# Mutating a nanobody against a Bacillus DUF7018 protein

The target was a Bacillus protein containing DUF7018, a domain of unknown function. The site lay mostly on helices, where hydrophobic side chains sit among charged ones, with flanking loops. Every structure and binding effect described here was computed, and none was measured.

Target sequence: MNAKKLVIFVLPIMLLGGCGTDSTDKVEKKLGSKIESKEEKTVNSTRKLKVEEYAPALIEPMTDATKIFTDIENLLKTDKPYEEFKADHQVMVTSLNKDFKKIKEINPPNEFVEEQKQMVKVMETYEEACRLQTEAFSEKNKEKMELSKQKMYEAGKLSKEITTRIGDRLGEMERQGKG

Starting nanobody: QVQLVESGGGSVQAGGSLRLSCAASGNIFSIRVMGWFRQAPGKEREGVAALAPGYDITYYADSVKGRFTVSLDNAKNTVYLQMNSLKPEDTALYYCAARNSYMFFGSSPNSGNAYWGQGTQVTVSA

Numbering runs sequentially along each chain rather than following an antibody scheme. At the start, the nanobody's CDR1 loop lay near the target's Leu31, Lys67 and Asp71. CDR2 met the target between Val91 and Asp99, and CDR3 covered its Ile68, Leu75, Asp88 and Met92.

A script chose the mutations, all in the nanobody. Each mutant was built on the best design so far, the incumbent, and compared with it.

## Phenylalanine 104 to lysine

Phe104, in CDR3, made a backbone hydrogen bond to the target's Asp88. Against the incumbent, changing it to lysine likely lost on binding by a wide margin.

The mutant could not be placed reliably on the target. Lysine can make the same backbone bond, so the contacts did not explain the loss. The ring may have helped shape the loop.

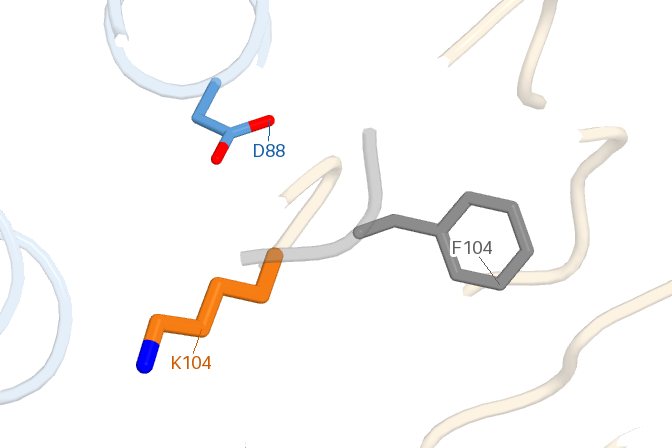
Phenylalanine 104 to lysine beside Asp88, with the old side chain gray, the new one orange and target residues blue. These views use one predicted model apiece and draw its polar contacts as dashes; a bond that most other predictions lack is treated as absent in the text.

## Methionine 34 to tyrosine, alanine 52 to serine, isoleucine 57 to leucine

Met34, in CDR1, touched the target's Leu31. In CDR2, Ala52 had no lasting partner, while Ile57 rested on the target's Val91, Thr94, Ser95 and Lys98. The three mutations gave a predicted binder about equivalent to the incumbent, which stayed.

The nanobody shifted, Tyr34 and Ser52 held no steady contact, and Leu57 kept only Thr94. The thinner contacts did not account for the tie.

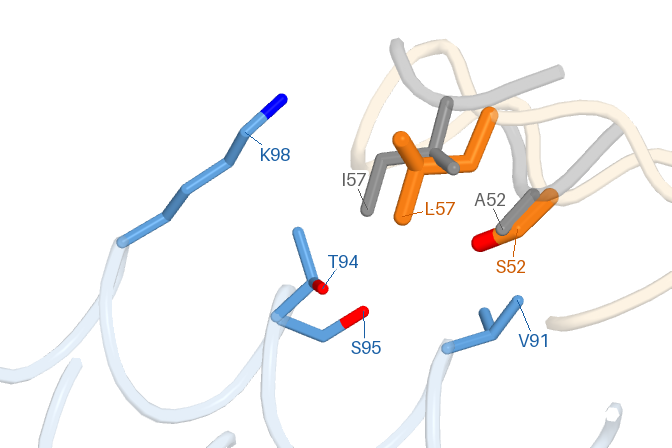
Isoleucine 57 to leucine and alanine 52 to serine, with the target's Val91, Thr94, Ser95 and Lys98.

## Proline 53 to tyrosine, tyrosine 55 to phenylalanine, phenylalanine 104 to methionine

In CDR2, Pro53 grazed the target's Leu31 and Ile35. Tyr55 lay against the target's Ile68, Ser95, Lys98 and Asp99, hydrogen bonding to Asp99 and, through backbone, to Lys98. Phe104 bonded to Asp88. With the incumbent as baseline, these mutations sharply lowered predicted affinity.

No dependable binding mode emerged. Phenylalanine lacks tyrosine's hydroxyl, a plausible cost beside Asp99, but any of the three could have been responsible.

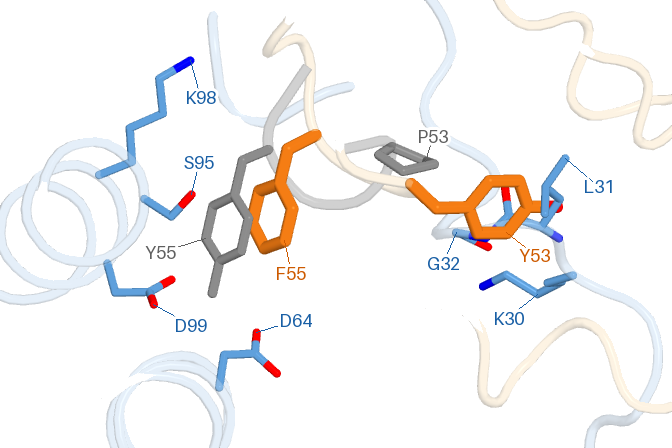
Tyrosine 55 to phenylalanine and proline 53 to tyrosine, overlaid on the earlier pose, with the target's Leu31, Lys98 and Asp99.

## Tyrosine 59 to histidine

Tyr59, in CDR2, touched the target's Val91. Histidine likely won on binding, and this mutant became the incumbent.

His59 kept Val91 and added the target's Ala87, while the nanobody's Phe105 settled against Ala87 and Asp88. The smaller ring may have allowed a closer fit in this setting.

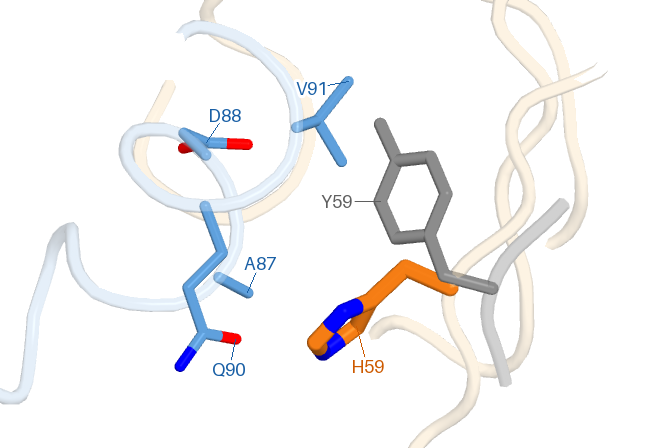
Tyrosine 59 to histidine, with the target's Ala87, Asp88, Gln90 and Val91.

## Tyrosine 55 to lysine

Tyr55 spanned the target's Ile68, Ser95, Lys98 and Asp99. Relative to the incumbent, lysine was predicted to make a much poorer binder.

Lys55 formed salt bridges with the target's Asp64 and Asp99 but lost Ile68, and the nanobody shifted. Its Arg32 also paired with Asp64, and its Tyr102 reached Ser95. Exposed charge pairs compete with water, and these probably could not replace a well-seated ring.

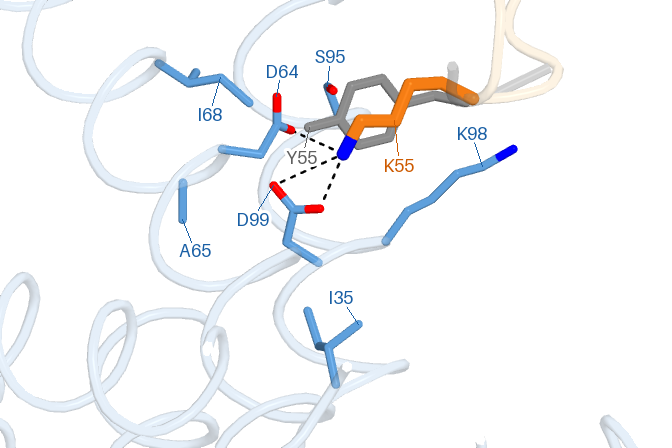
Tyrosine 55 to lysine, with the target's Asp64, Ile68, Ser95, Lys98 and Asp99.

## Tyrosine 55 to lysine, methionine 103 to isoleucine, phenylalanine 105 to leucine

Tyr55 held its place by the target's Asp99. In CDR3, Met103 touched the target's Leu75, Asp88 and Met92, and Phe105 covered Ala87 and Asp88, with a backbone bond to the latter. Replacing all three took modelled affinity far below baseline.

The placement became uncertain. Lys55 had already been costly alone, so this said little about the other two.

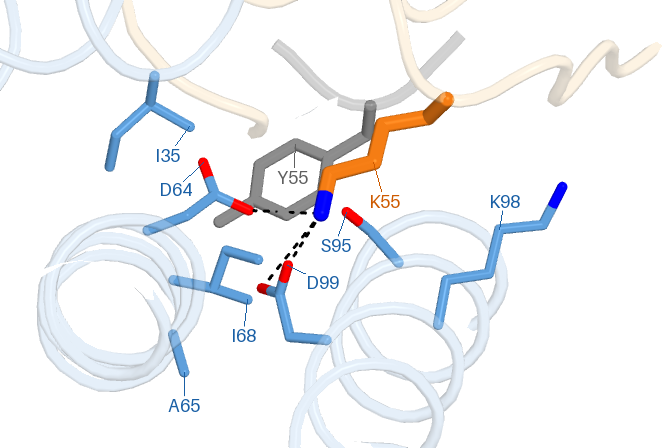
Tyrosine 55 to lysine, shown with the target's Asp64, Ile68, Lys98 and Asp99.

## Methionine 34 to phenylalanine, tyrosine 55 to histidine, tyrosine 102 to histidine

Met34 now only brushed the target's Leu31, and Tyr55 bonded to Lys98 and Asp99. Tyr102, in CDR3, touched the target's Ile68, Asp71 and Met92, with a backbone bond to Asp71. Against the incumbent, this mutant likely lost heavily on binding.

It had no trustworthy pose. Both tyrosines had bordered Ile68, and smaller, more polar rings may have covered it poorly, though no mutation was isolated.

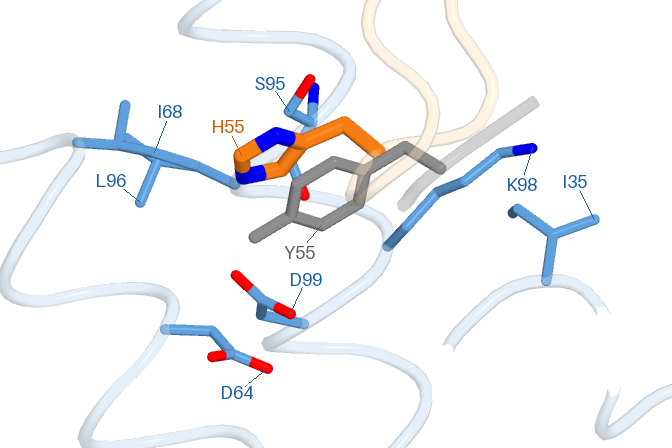
Tyrosine 55 to histidine, overlaid on the earlier pose, with the target's Ile68, Ser95, Lys98 and Asp99.

## Glycine 106 to glutamate

Gly106, in CDR3, made a backbone bond to the target's Asp88. Glutamate made the nanobody a poorer predicted binder than the incumbent.

Glu106 kept that bond, touched the target's Leu75 and formed a salt bridge with its Lys80. However, it sat near the target's negative Glu84, and the nanobody's Met103 lost contact with Asp88. Those costs may have outweighed the salt bridge.

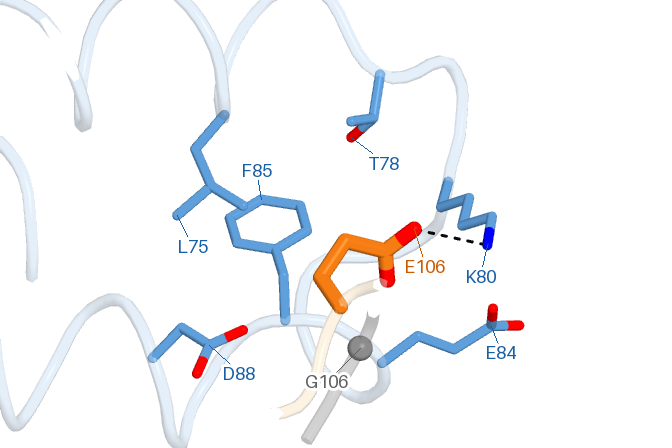
Glycine 106 to glutamate, with the target's Leu75, Lys80, Glu84 and Asp88.

## Proline 53 to tyrosine, tyrosine 55 to histidine, phenylalanine 105 to valine

Pro53 rested on the target's Leu31, Tyr55 between Ile68 and Asp99, and Phe105 on Ala87 and Asp88. Together, the mutations cut expected affinity far below the incumbent's.

The complex was left unresolved. Two large rings had been replaced and a rigid proline removed, and the effects could not be separated.

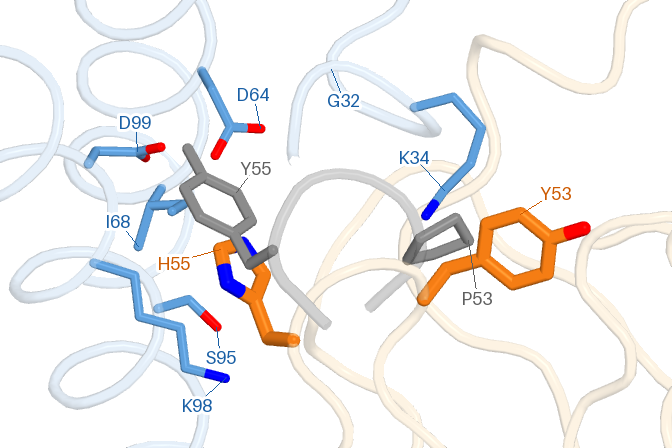
Tyrosine 55 to histidine and proline 53 to tyrosine, with the target's Gly32, Lys34, Ile68 and Asp99.

## Phenylalanine 105 to leucine

Phe105 lay over the target's Ala87 and Asp88. Against the incumbent, leucine alone likely lost a great deal of binding.

No convincing pose was found. Leucine is also hydrophobic, which suggested that the ring's size or flat shape mattered.

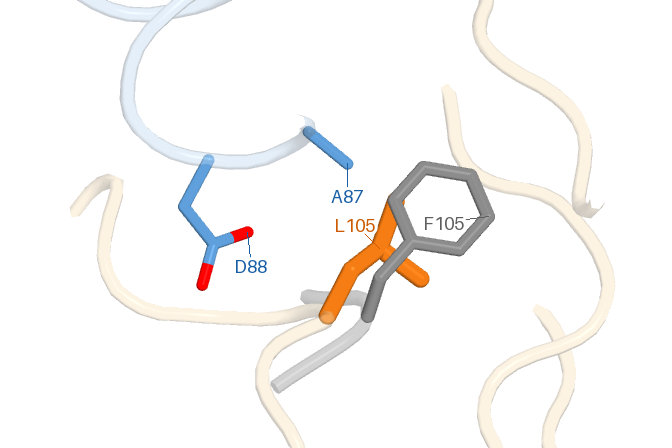
Phenylalanine 105 to leucine, with the target's Ala87 and Asp88.

## Proline 53 to glutamate, serine 101 to tyrosine, phenylalanine 104 to histidine

Pro53 touched the target's Leu31, Ser101 in CDR3 skimmed its Asp71, and Phe104 bonded to its Asp88. The mutant was modelled as a far poorer binder than the incumbent.

Its position on the target was unclear. A charge beside Leu31, crowding near Asp71 or the loss of Phe104 could each have contributed.

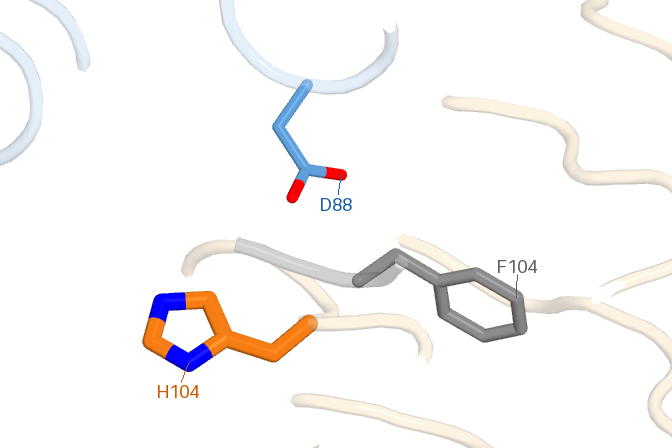
Phenylalanine 104 to histidine, overlaid on the earlier pose, with the target's Asp88.

## Isoleucine 57 to valine, glycine 106 to glutamate, serine 108 to isoleucine

Ile57 touched the target's Thr94 and Lys98, Gly106 bonded to its Asp88, and Ser108 in CDR3 had no regular partner. These mutations raised predicted affinity above baseline, and all three joined His59 in the new incumbent.

Val57 added the target's Val91, which His59 gave up. Glu106 again paired with Lys80 while close to Glu84. Ile108 lay against the target's Asn74, Leu75 and Lys80, and the nanobody's Asn110 gained a backbone bond to Asn74. Since Glu106 alone had hurt, one or both companions probably drove the gain, perhaps by covering more hydrophobic surface.

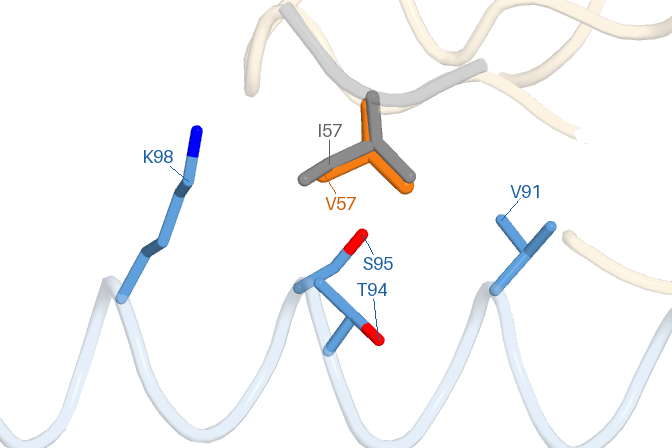
Isoleucine 57 to valine, with the target's Val91, Thr94, Ser95 and Lys98.

## Glycine 54 to glutamine

Gly54, in CDR2, had no consistent target contact. Against the incumbent, glutamine likely won on binding, and it was carried forward.

Gln54 hydrogen bonded to the target's Asp64. Its long, neutral side chain can donate a bond to a carboxylate, which plausibly explained the gain.

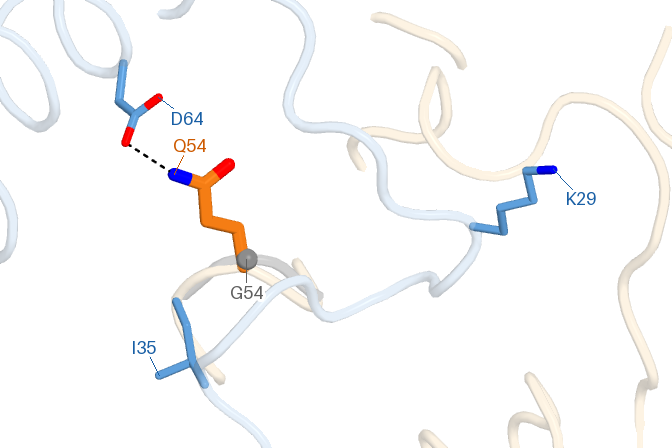
Glycine 54 to glutamine, with the target's Lys29, Ile35 and Asp64.

## Tyrosine 55 to arginine

Tyr55 still touched the target's Ile68, Ser95, Lys98 and Asp99. Relative to the incumbent, arginine was expected to make a much poorer binder.

Arg55 formed salt bridges with the target's Glu60, Asp64 and Asp99, but left Ile68 and Ser95 and approached the target's positive Lys102. The nanobody's Val57, His59 and Tyr102 gained contacts, while Gln54 and Asn110 lost their hydrogen bonds. As with lysine, charge seemed a poor substitute for the ring's fit.

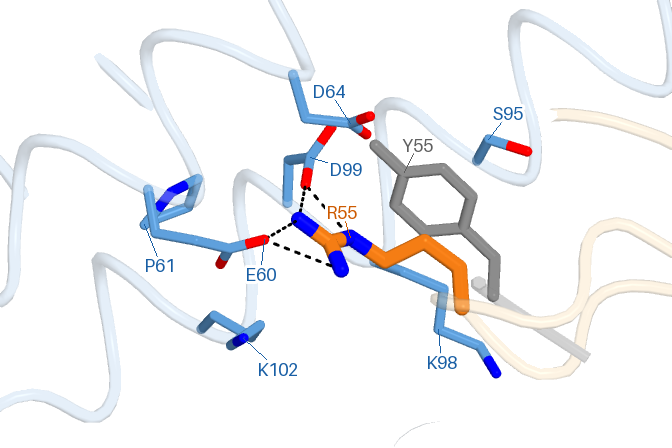
Tyrosine 55 to arginine, with the target's Glu60, Asp64, Lys98, Asp99 and Lys102.

## Isoleucine 31 to glutamate, serine 101 to asparagine, phenylalanine 104 to tyrosine

The nanobody's Ile31, in CDR1, met the target's Leu31. Ser101 lightly touched Asp71, and Phe104 bonded to Asp88. With the incumbent as baseline, computed affinity fell steeply.

No reliable complex emerged. Glutamate is an unlikely partner for leucine, but every mutant altering Phe104 had fared badly, so the cause remained open.

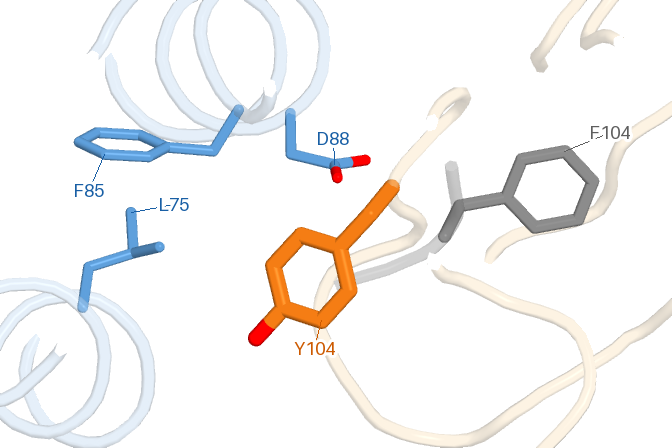
Phenylalanine 104 to tyrosine, overlaid on the earlier pose, with the target's Leu75, Phe85 and Asp88.

## Histidine 59 to tyrosine

His59 now touched only the target's Ala87. Restoring tyrosine likely tied on binding, so the incumbent kept histidine.

Tyr59 reached both Ala87 and the target's Gln90. Histidine's earlier advantage apparently depended on its surroundings, which had since changed.

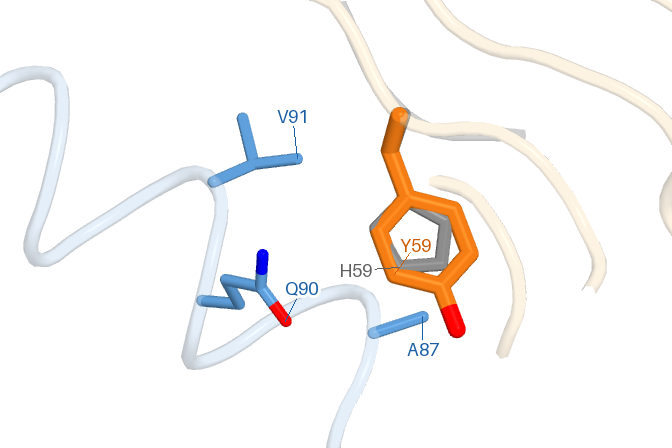
Histidine 59 to tyrosine, with the target's Ala87, Gln90 and Val91.

## The resulting design

The best design carried Gln54, Val57, His59, Glu106 and Ile108. It was predicted to bind far better than the starting nanobody, with a confidently modelled interface.

Final sequence: QVQLVESGGGSVQAGGSLRLSCAASGNIFSIRVMGWFRQAPGKEREGVAALAPQYDVTHYADSVKGRFTVSLDNAKNTVYLQMNSLKPEDTALYYCAARNSYMFFESIPNSGNAYWGQGTQVTVSA

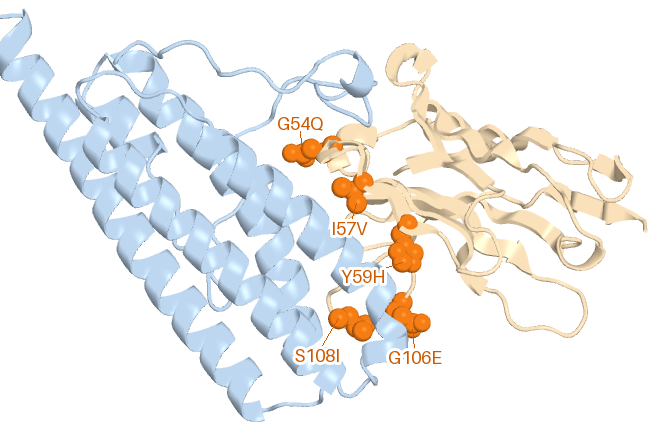
The final complex, with the target pale blue, the nanobody pale orange and side chains that differ from the start as orange spheres.

## What this target wants

The predictions favored tyrosine at nanobody position 55, between the target's Ile68 and Asp99, and phenylalanines at 104 and 105, where the CDR3 backbone bonded to Asp88. Tyr102 and Met103 covered the target's Ile68, Leu75 and Met92, though neither was mutated alone.

Around that core, they favored glutamine at 54 to reach the target's Asp64, and accepted histidine or tyrosine at 59 in the final setting. Valine at 57 and isoleucine at 108 supplied hydrophobic contacts in a favored combination with glutamate at 106.

They argued against lysine or arginine at 55, lysine at 104, leucine at 105 and glutamate at 106 on its own. On this charged surface, a new salt bridge was not enough to improve predicted binding.